A surface that mixes arginines with exposed aromatic rings asks two things of a binder: polar partners for the charges and nonpolar cover for the rings. The site on this SAM domain-containing protein from Pleosporales spreads such groups across helices, strands and an N-terminal loop. The starting design is a helical minibinder of 82 residues. All structures and binding outcomes here are computed, and none has been measured in an experiment.

Target sequence: MSFRALPQSADRKTLFAKLGLNDQVHRLMLEEAARSRDRLSIDPQNLTPHAKSNARVAQPYKWDQLSEMAKYSAQKDLAKYASEYTKPYYEQGWWTNGDNEENWVARWYLWHSFRYRDNRDNRGQVCE

Starting binder: QKKLRKKIKKILKNIKLSKKELKKFKKKAHKALEKIEKSGDKEAAAFFAELIDSVVEDNDVIDEEEYEEYDEMLGENKEVAQ

Structure prediction before any mutation:
């Protein structure tokens, strides 16, 4: 069992080499993560206490506004409810970080999904 | 040791990097992470990976090429043959 996590900042080539991914599976994982991101982004219970107290915080919530506990829960759900085509890859991502069980594969896809959405939304501001 | 790790993370949270500096940081940091992994120190490797991600999260900006890759896979194709 792998003990190591790739950092979420690892590039696509490193991720593919580590997991043995192809483009088809990668696309499916991106789609699953986008749905998880959307669910995570609309529930104010997922906000950090600081973000909850800030009246300017609005949906969809950004990565840095969400609590680590909410992020851990989302990682577990993403891996648990993954399709039969993607689940074997999420299963390679489990590891223990101190007292917490984490999934670095799920975390990679979640964080990158936020990166994409936030940039896409900024581009939409220009186009209206 | 846990105390020290939390202090280091707080210090790194205040670092602001330009786009060029972030690219250099990522390149050097991932290379250093590889060396730590090869040394067999799994705890140090996991901690260093967390440090990298903390710095990247505070400074990250998706570049155009990277965005286009995601958009092709998730979004509608916007290149329209007219």
């Amino acid at each position: 069992m792998s003990f190591r996590a790739l950092p979420q900042s690892a590039d696509r080539k490193t991720l593919f080499a580590k997991l043995g991914l192809n483009d088809q599976v990668h696309r499916l994982m991106l789609e699953e993560a986008a749905r998880s991101r959307d669910r995570l982004s609309i529930d104010p219970q997922n906000l950090t206490p600081h973000a909850k107290s800030n009246a300017r915080v609005a949906q969809p919530y950004k990565w840095d506004q969400l609590s680590e506990m909410a992020k851990y829960s989302a990682q577990k759900d993403l891996a648990k409810y993954a399709s039969e085509y993607t689940k074997p890859y999420y299963e390679q991502g489990w590891w223990t970080n101190g007292d917490n069980e984490e999934n670095w594969v799920a975390r990679w896809y979640l964080w990158h999904s936020f990166r994409y959405r936030d940039n896409r939304d900024n581009r939409g501001q220009v186009c209206e | 040791q846990k105390k020290l790790r939390k202090k280091i993370k707080k210090i790194l949270k205040n670092i602001k990097l330009s786009k060029k500096e972030l690219k250099k940081f990522k390149k050097k940091a991932h290379k250093a992470l590889e060396k730590i992994e090869k040394s067999g120190d799994k705890e140090a490797a996991a901690f260093f990976a967390e440090l990298i991600d903390s710095v990247v999260e505070d400074n990250d900006v998706i570049d155009e090429e990277e965005y286009e890759e995601y958009d092709e896979m998730l979004g509608e194709n916007k290149e329209v043959a007219q």

Each variant is made from the incumbent, the best design so far, and is compared with it. Changes always refer to the binder.

## Variant 1: I52R

Binder Ile52, in helix 3, only grazes target Ser9. With arginine there, predicted binding is much weaker, and the starting design stays. The variant cannot be placed on the target with confidence, so any reason is tentative: a long, charged side chain may disturb the binder's own packing or fit poorly beside the target's loop.

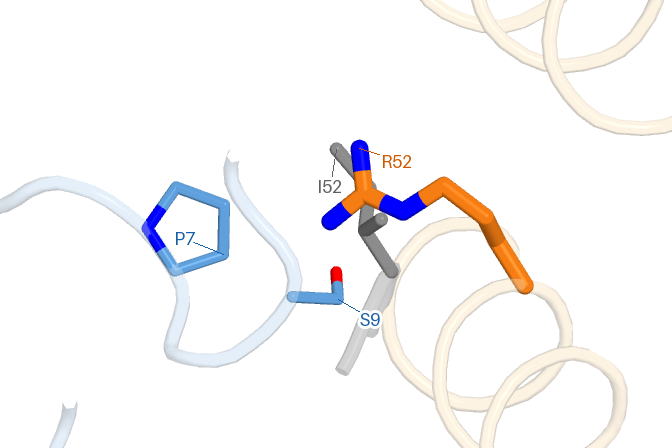
I52R beside target Pro7 and Ser9, with the old side chain in gray, the new one in orange and target residues in blue. These views use one predicted model apiece and draw its polar contacts as dashes; a bond that most other predictions lack is treated as absent in the text.

## Variant 2: K42E

This change reverses the charge of binder Lys42, a helix 3 residue lying against target Phe3. Predicted binding is about the same, and lysine is kept. Glutamate still rests on the ring, which suggests that the contact depends more on the side chain's carbon stem than on its charge.

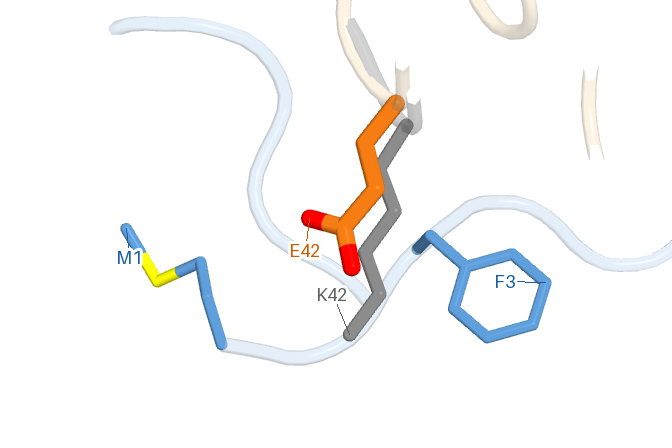
K42E with target Met1 and Phe3.

## Variant 3: A49I

In helix 3, binder Ala49 touches target Pro7. Isoleucine is predicted to boost binding, and the variant becomes the incumbent. Ile49 reaches target Phe3 and Ala5 as well as Pro7. Around it, binder Glu37 and Ala45 now meet Phe3 and binder Ile52 meets Pro7, although binder Asp53 loses its hydrogen bonding to target Ser9. The larger hydrocarbon probably fills space along this nonpolar stretch of loop that a methyl group leaves open.

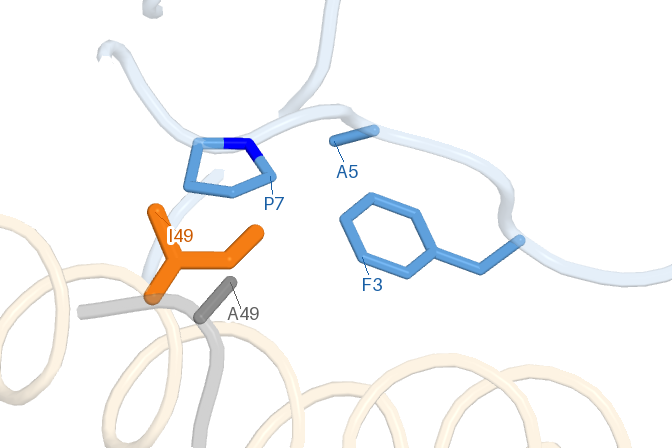
A49I with target Phe3, Ala5 and Pro7.

## Variant 4: M73E

Binder Met73, in helix 4, lies against target Asp23, His26, Arg27 and Leu30. The glutamate variant scores about level with the incumbent and is not adopted. Glu73 keeps only the Leu30 contact and forms a salt bridge with target Arg12, while binder Tyr70 leaves Leu30. The new ion pair may roughly repay the lost packing.

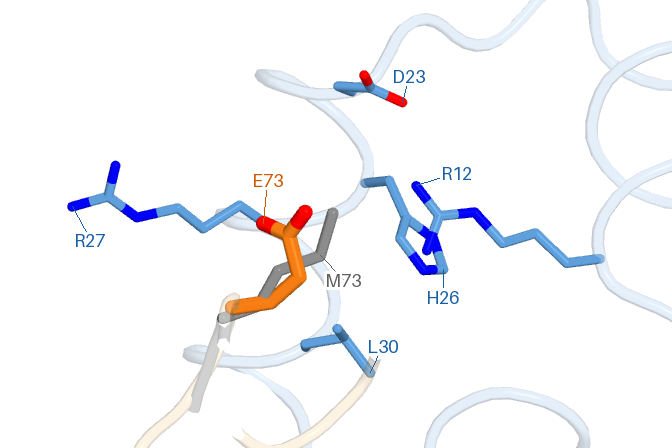
M73E among target Arg12, Asp23, His26, Arg27 and Leu30.

## Variant 5: K78W

Tryptophan replaces binder Lys78, a loop residue with no lasting contact with the target. Predicted binding hardly moves, so the incumbent stands. The indole finds no steady partner either, and a large ring presumably offers little without a surface to cover. Far away, binder Glu34 and Glu37 pair with target Arg4 while packing on target Phe3 thins.

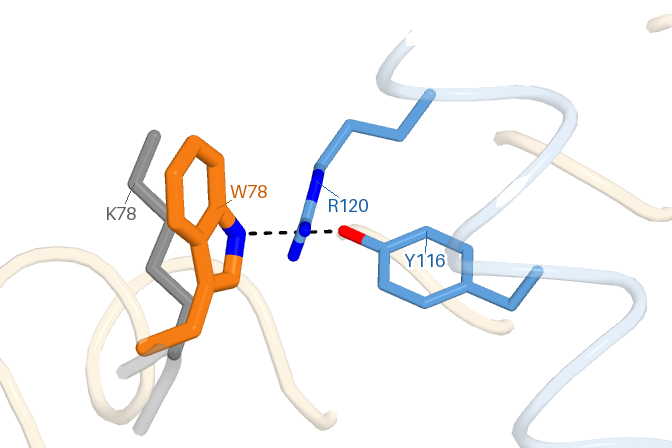
K78W with target Tyr116 and Arg120.

## Variant 6: D53F

From helix 3, binder Asp53 contacts target Pro7 and Gln8 and hydrogen-bonds to the Gln8 backbone. Phenylalanine is predicted to diminish binding sharply, and aspartate stays. No reliable bound arrangement emerges. The likely cause is that a phenyl ring cannot replace the hydrogen bond and needs more room than this spot allows.

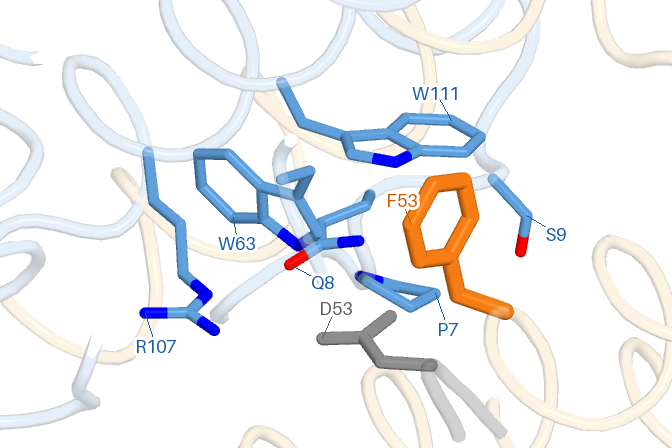
D53F laid onto the earlier design's pose, with target Pro7, Gln8, Ser9, Trp63, Arg107 and Trp111.

## Variant 7: E64Y/M73D

Both changes fall in helix 4, where binder Glu64 forms a salt bridge with target Arg123 and binder Met73 covers target Asp23, His26, Arg27 and Leu30. The pair scores far below the incumbent and is dropped. The binder shifts on the target: Tyr64 lies against target Asn119, Asn122 and Arg123, Asp73 trades its packing for a salt bridge to target Arg12, and binder Ala46 leaves target Trp95. The lost Arg123 ion pair or aspartate's short reach could be responsible, but their effects cannot be separated.

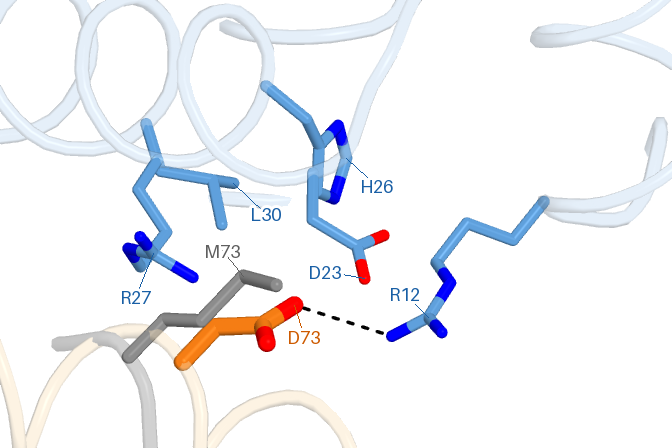
M73D with target Arg12, Asp23, His26, Arg27 and Leu30.

## Variant 8: V56Y/E66Q

Binder Val56, in helix 3, touches target Ser9 and Trp111, while binder Glu66, in helix 4, pairs with target Arg115. Predicted binding is weaker with the two changes, and neither is kept. Tyr56 has the same partners as valine, Gln66 offers Arg115 a hydrogen bond in place of a salt bridge, and binder Asp60 loses its hold on Trp111 and Arg115. Poorer charge pairing at Arg115 is a plausible cause, whether it stems from the amide, crowding by tyrosine or both.

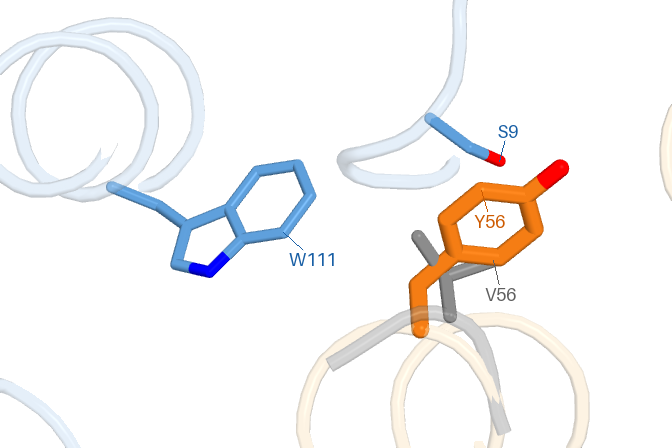
V56Y with target Ser9 and Trp111.

## Variant 9: I62M

Binder Ile62 sits in the loop between helices 3 and 4, against target Arg115 and Asn119. With methionine, predicted binding is stronger, and I62M joins A49I in the incumbent. Met62 keeps both partners, reaches target Tyr116 and hydrogen-bonds through its backbone to Asn119, though binder Tyr70 loses its hydrogen bond to target His112. A flexible, unbranched chain probably follows the target helix more closely than isoleucine can.

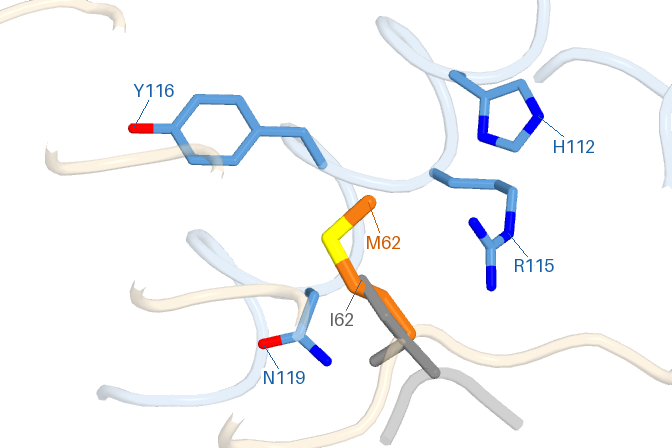
I62M with target His112, Arg115, Tyr116 and Asn119.

## Variant 10: D60E

In the same loop, binder Asp60 touches target Trp111 and holds target Arg115 through a salt bridge and a hydrogen bond from the binder's backbone. Lengthening it to glutamate is predicted to diminish binding, so aspartate remains. Glu60 lies against both residues but makes neither polar interaction. The charge is unchanged, so the extra methylene seems to put the carboxylate in the wrong place.

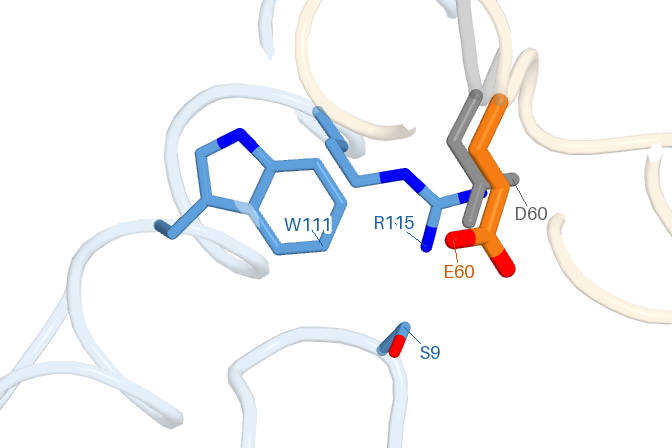
D60E with target Ser9, Trp111 and Arg115.

## Variant 11: M73E

This change recurs on the incumbent carrying Met62, where binder Met73 contacts target Asp23, Arg27 and Leu30. Predicted binding is again essentially unchanged, and methionine stays. Glu73 forms a salt bridge with target Arg12 and a hydrogen bond with target His26. In both backgrounds, glutamate's polar contacts appear to be worth about as much as methionine's packing.

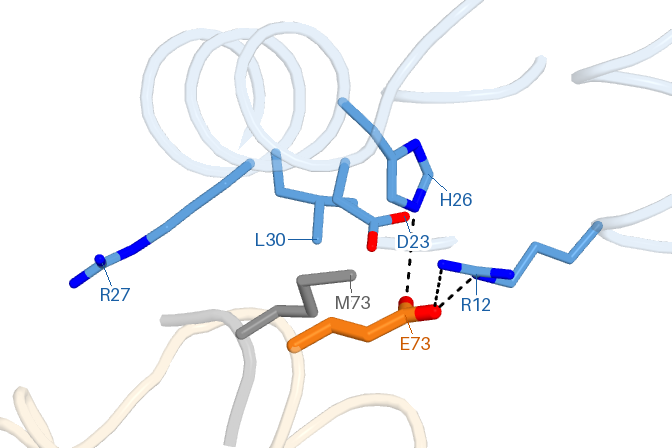
M73E with target Arg12, Asp23, His26, Arg27 and Leu30.

## Variant 12: E50R

Binder Glu50, in helix 3, hydrogen-bonds to Asn97 on a target strand. Arginine scores on a par with it and is not carried forward. Arg50 rests against Asn97 and forms a salt bridge with target Glu102. With a partner available for either charge, one polar contact apparently substitutes for another.

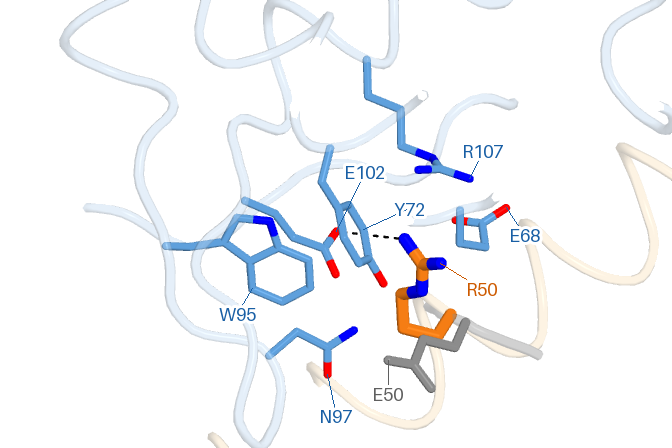
E50R with nearby target residues, including Trp95, Asn97 and Glu102.

## Variant 13: E37Q/E57Y

Binder Glu37, in helix 2, touches target Phe3. Binder Glu57, in helix 3, hydrogen-bonds to target Gln8 and Trp63, lies against Trp63 and Trp111, and pairs with target Arg107. The double variant scores below the incumbent and is set aside. Gln37 adds contacts with target Arg4 and the Ala5 backbone. Tyr57 still meets both tryptophans and reaches target Asp64, but glutamate's polar network is gone. That loss is the likelier cause, though neither change is tested alone.

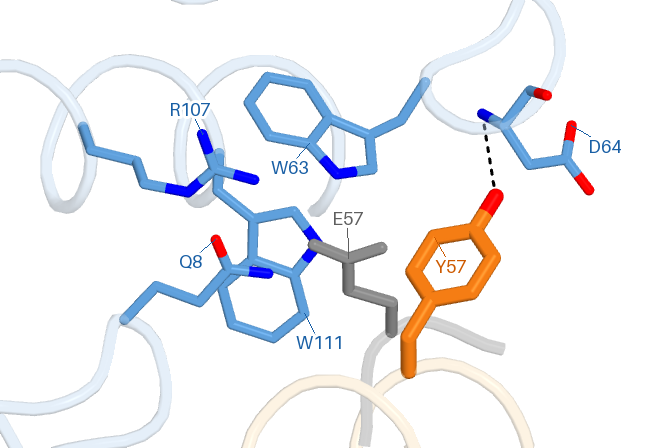
E57Y with target Gln8, Trp63, Asp64, Arg107 and Trp111.

## Variant 14: Y67F

Binder Tyr67, in helix 4, lies along target Tyr116, Asn119, Arg120 and Arg123. Removing its hydroxyl makes little difference to predicted binding, and the incumbent is retained. Phenylalanine keeps all the same neighbours, which implies that the hydroxyl contributes little here.

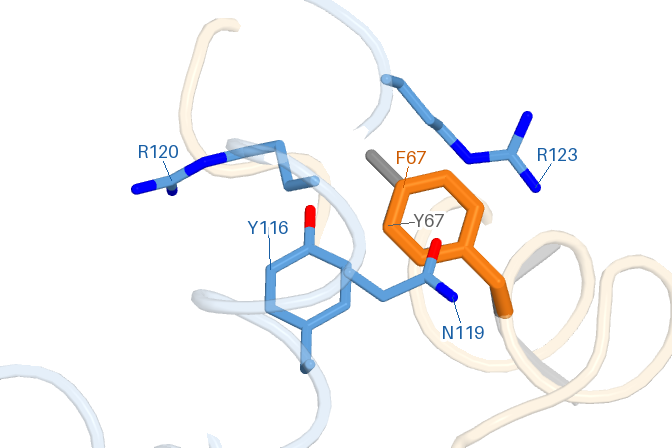
Y67F with target Tyr116, Asn119, Arg120 and Arg123.

## Variant 15: E66G

Glycine removes the side chain of binder Glu66, the helix 4 partner of target Arg115. Predicted binding is weaker, so glutamate stays. Position 66 no longer holds the target, binder Met62 parts from target Asn119, and binder Tyr67 from target Arg123. As with V56Y/E66Q, the missing salt bridge is a likely factor, and glycine may also loosen the helix.

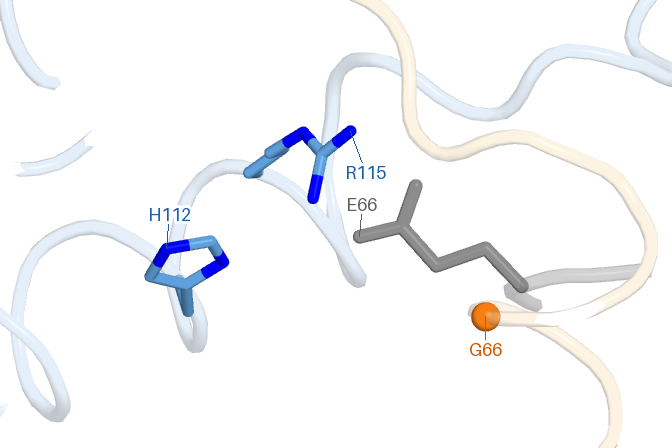
E66G with target His112 and Arg115.

## Variant 16: E37I/Y67I

Isoleucine replaces both binder Glu37, which touches target Phe3, and binder Tyr67, which spans target Tyr116, Asn119, Arg120 and Arg123. The variant scores above the incumbent and takes its place. Ile37 stays on Phe3, and Ile67 keeps every partner except Arg123. Binder Lys42 gains a hydrogen bond to the target's Met1 backbone, while binder Glu69 loses its salt bridge to target Arg12. A hydrocarbon may suit Phe3 better than a carboxylate does, but the gain can be assigned only to the pair.

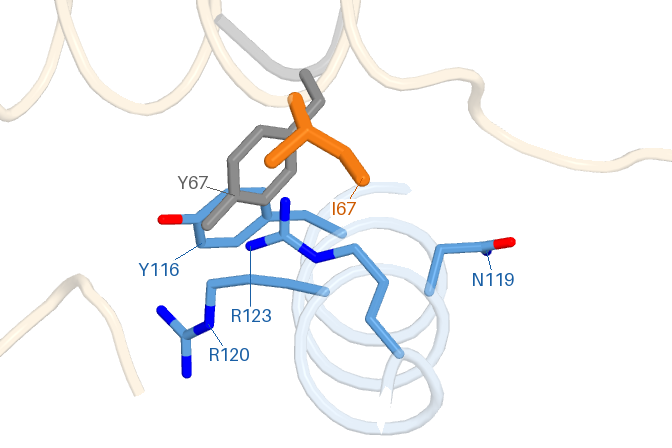
Y67I with target Tyr116, Asn119, Arg120 and Arg123.

## Variant 17: L74I

Binder Leu74, in helix 4, rests on target Leu30. Its isomer leaves predicted binding about where it was, and leucine is kept. Ile74 also touches target Glu31 and Tyr116, and binder Glu76 gains salt bridges with target Arg37 and Arg120. The contacts do not explain why no gain follows.

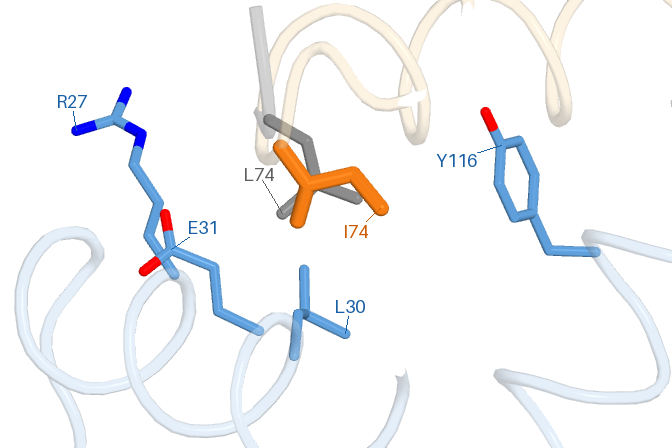
L74I with target Arg27, Leu30, Glu31 and Tyr116.

## What the predictions favor

The best design overall is A49I/I62M/E37I/Y67I, and its predicted binding is much stronger than that of the starting design.

Best binder: QKKLRKKIKKILKNIKLSKKELKKFKKKAHKALEKIIKSGDKEAAAFFIELIDSVVEDNDVMDEEEIEEYDEMLGENKEVAQ

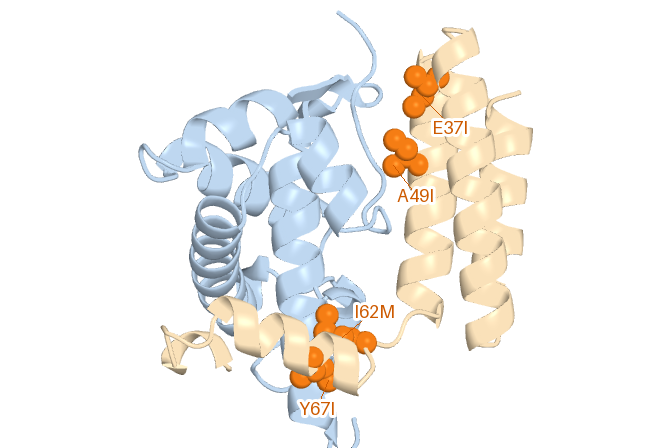
The whole final complex, with the target in pale blue, the binder in pale orange and the side chains that differ from the start as orange spheres.

Along the target's N-terminal loop, the predictions favor nonpolar cover for Phe3, Ala5 and Pro7, supplied by isoleucine at binder positions 49 and 52. Against the target helix bearing Arg115, Tyr116 and Asn119, they favor a flexible methionine at binder position 62. Isoleucines at binder positions 37 and 67 are favored as a pair, so an aromatic ring at 67 appears dispensable.

The polar part of the modelled interface rests on well-placed acids in the binder: Asp53 at the target's Gln8 backbone, Glu57 among target Gln8, Trp63 and Arg107, and Asp60 and Glu66 at target Arg115. The case for Glu57, like that for binder Glu64 at target Arg123, comes only from a paired change. Binder positions 42 and 50 tolerate charge reversal, and 73 accepts methionine or glutamate. The predictions argue against arginine at 52, a bulky ring at 53, a longer acid at 60 and loss of the charge at 66.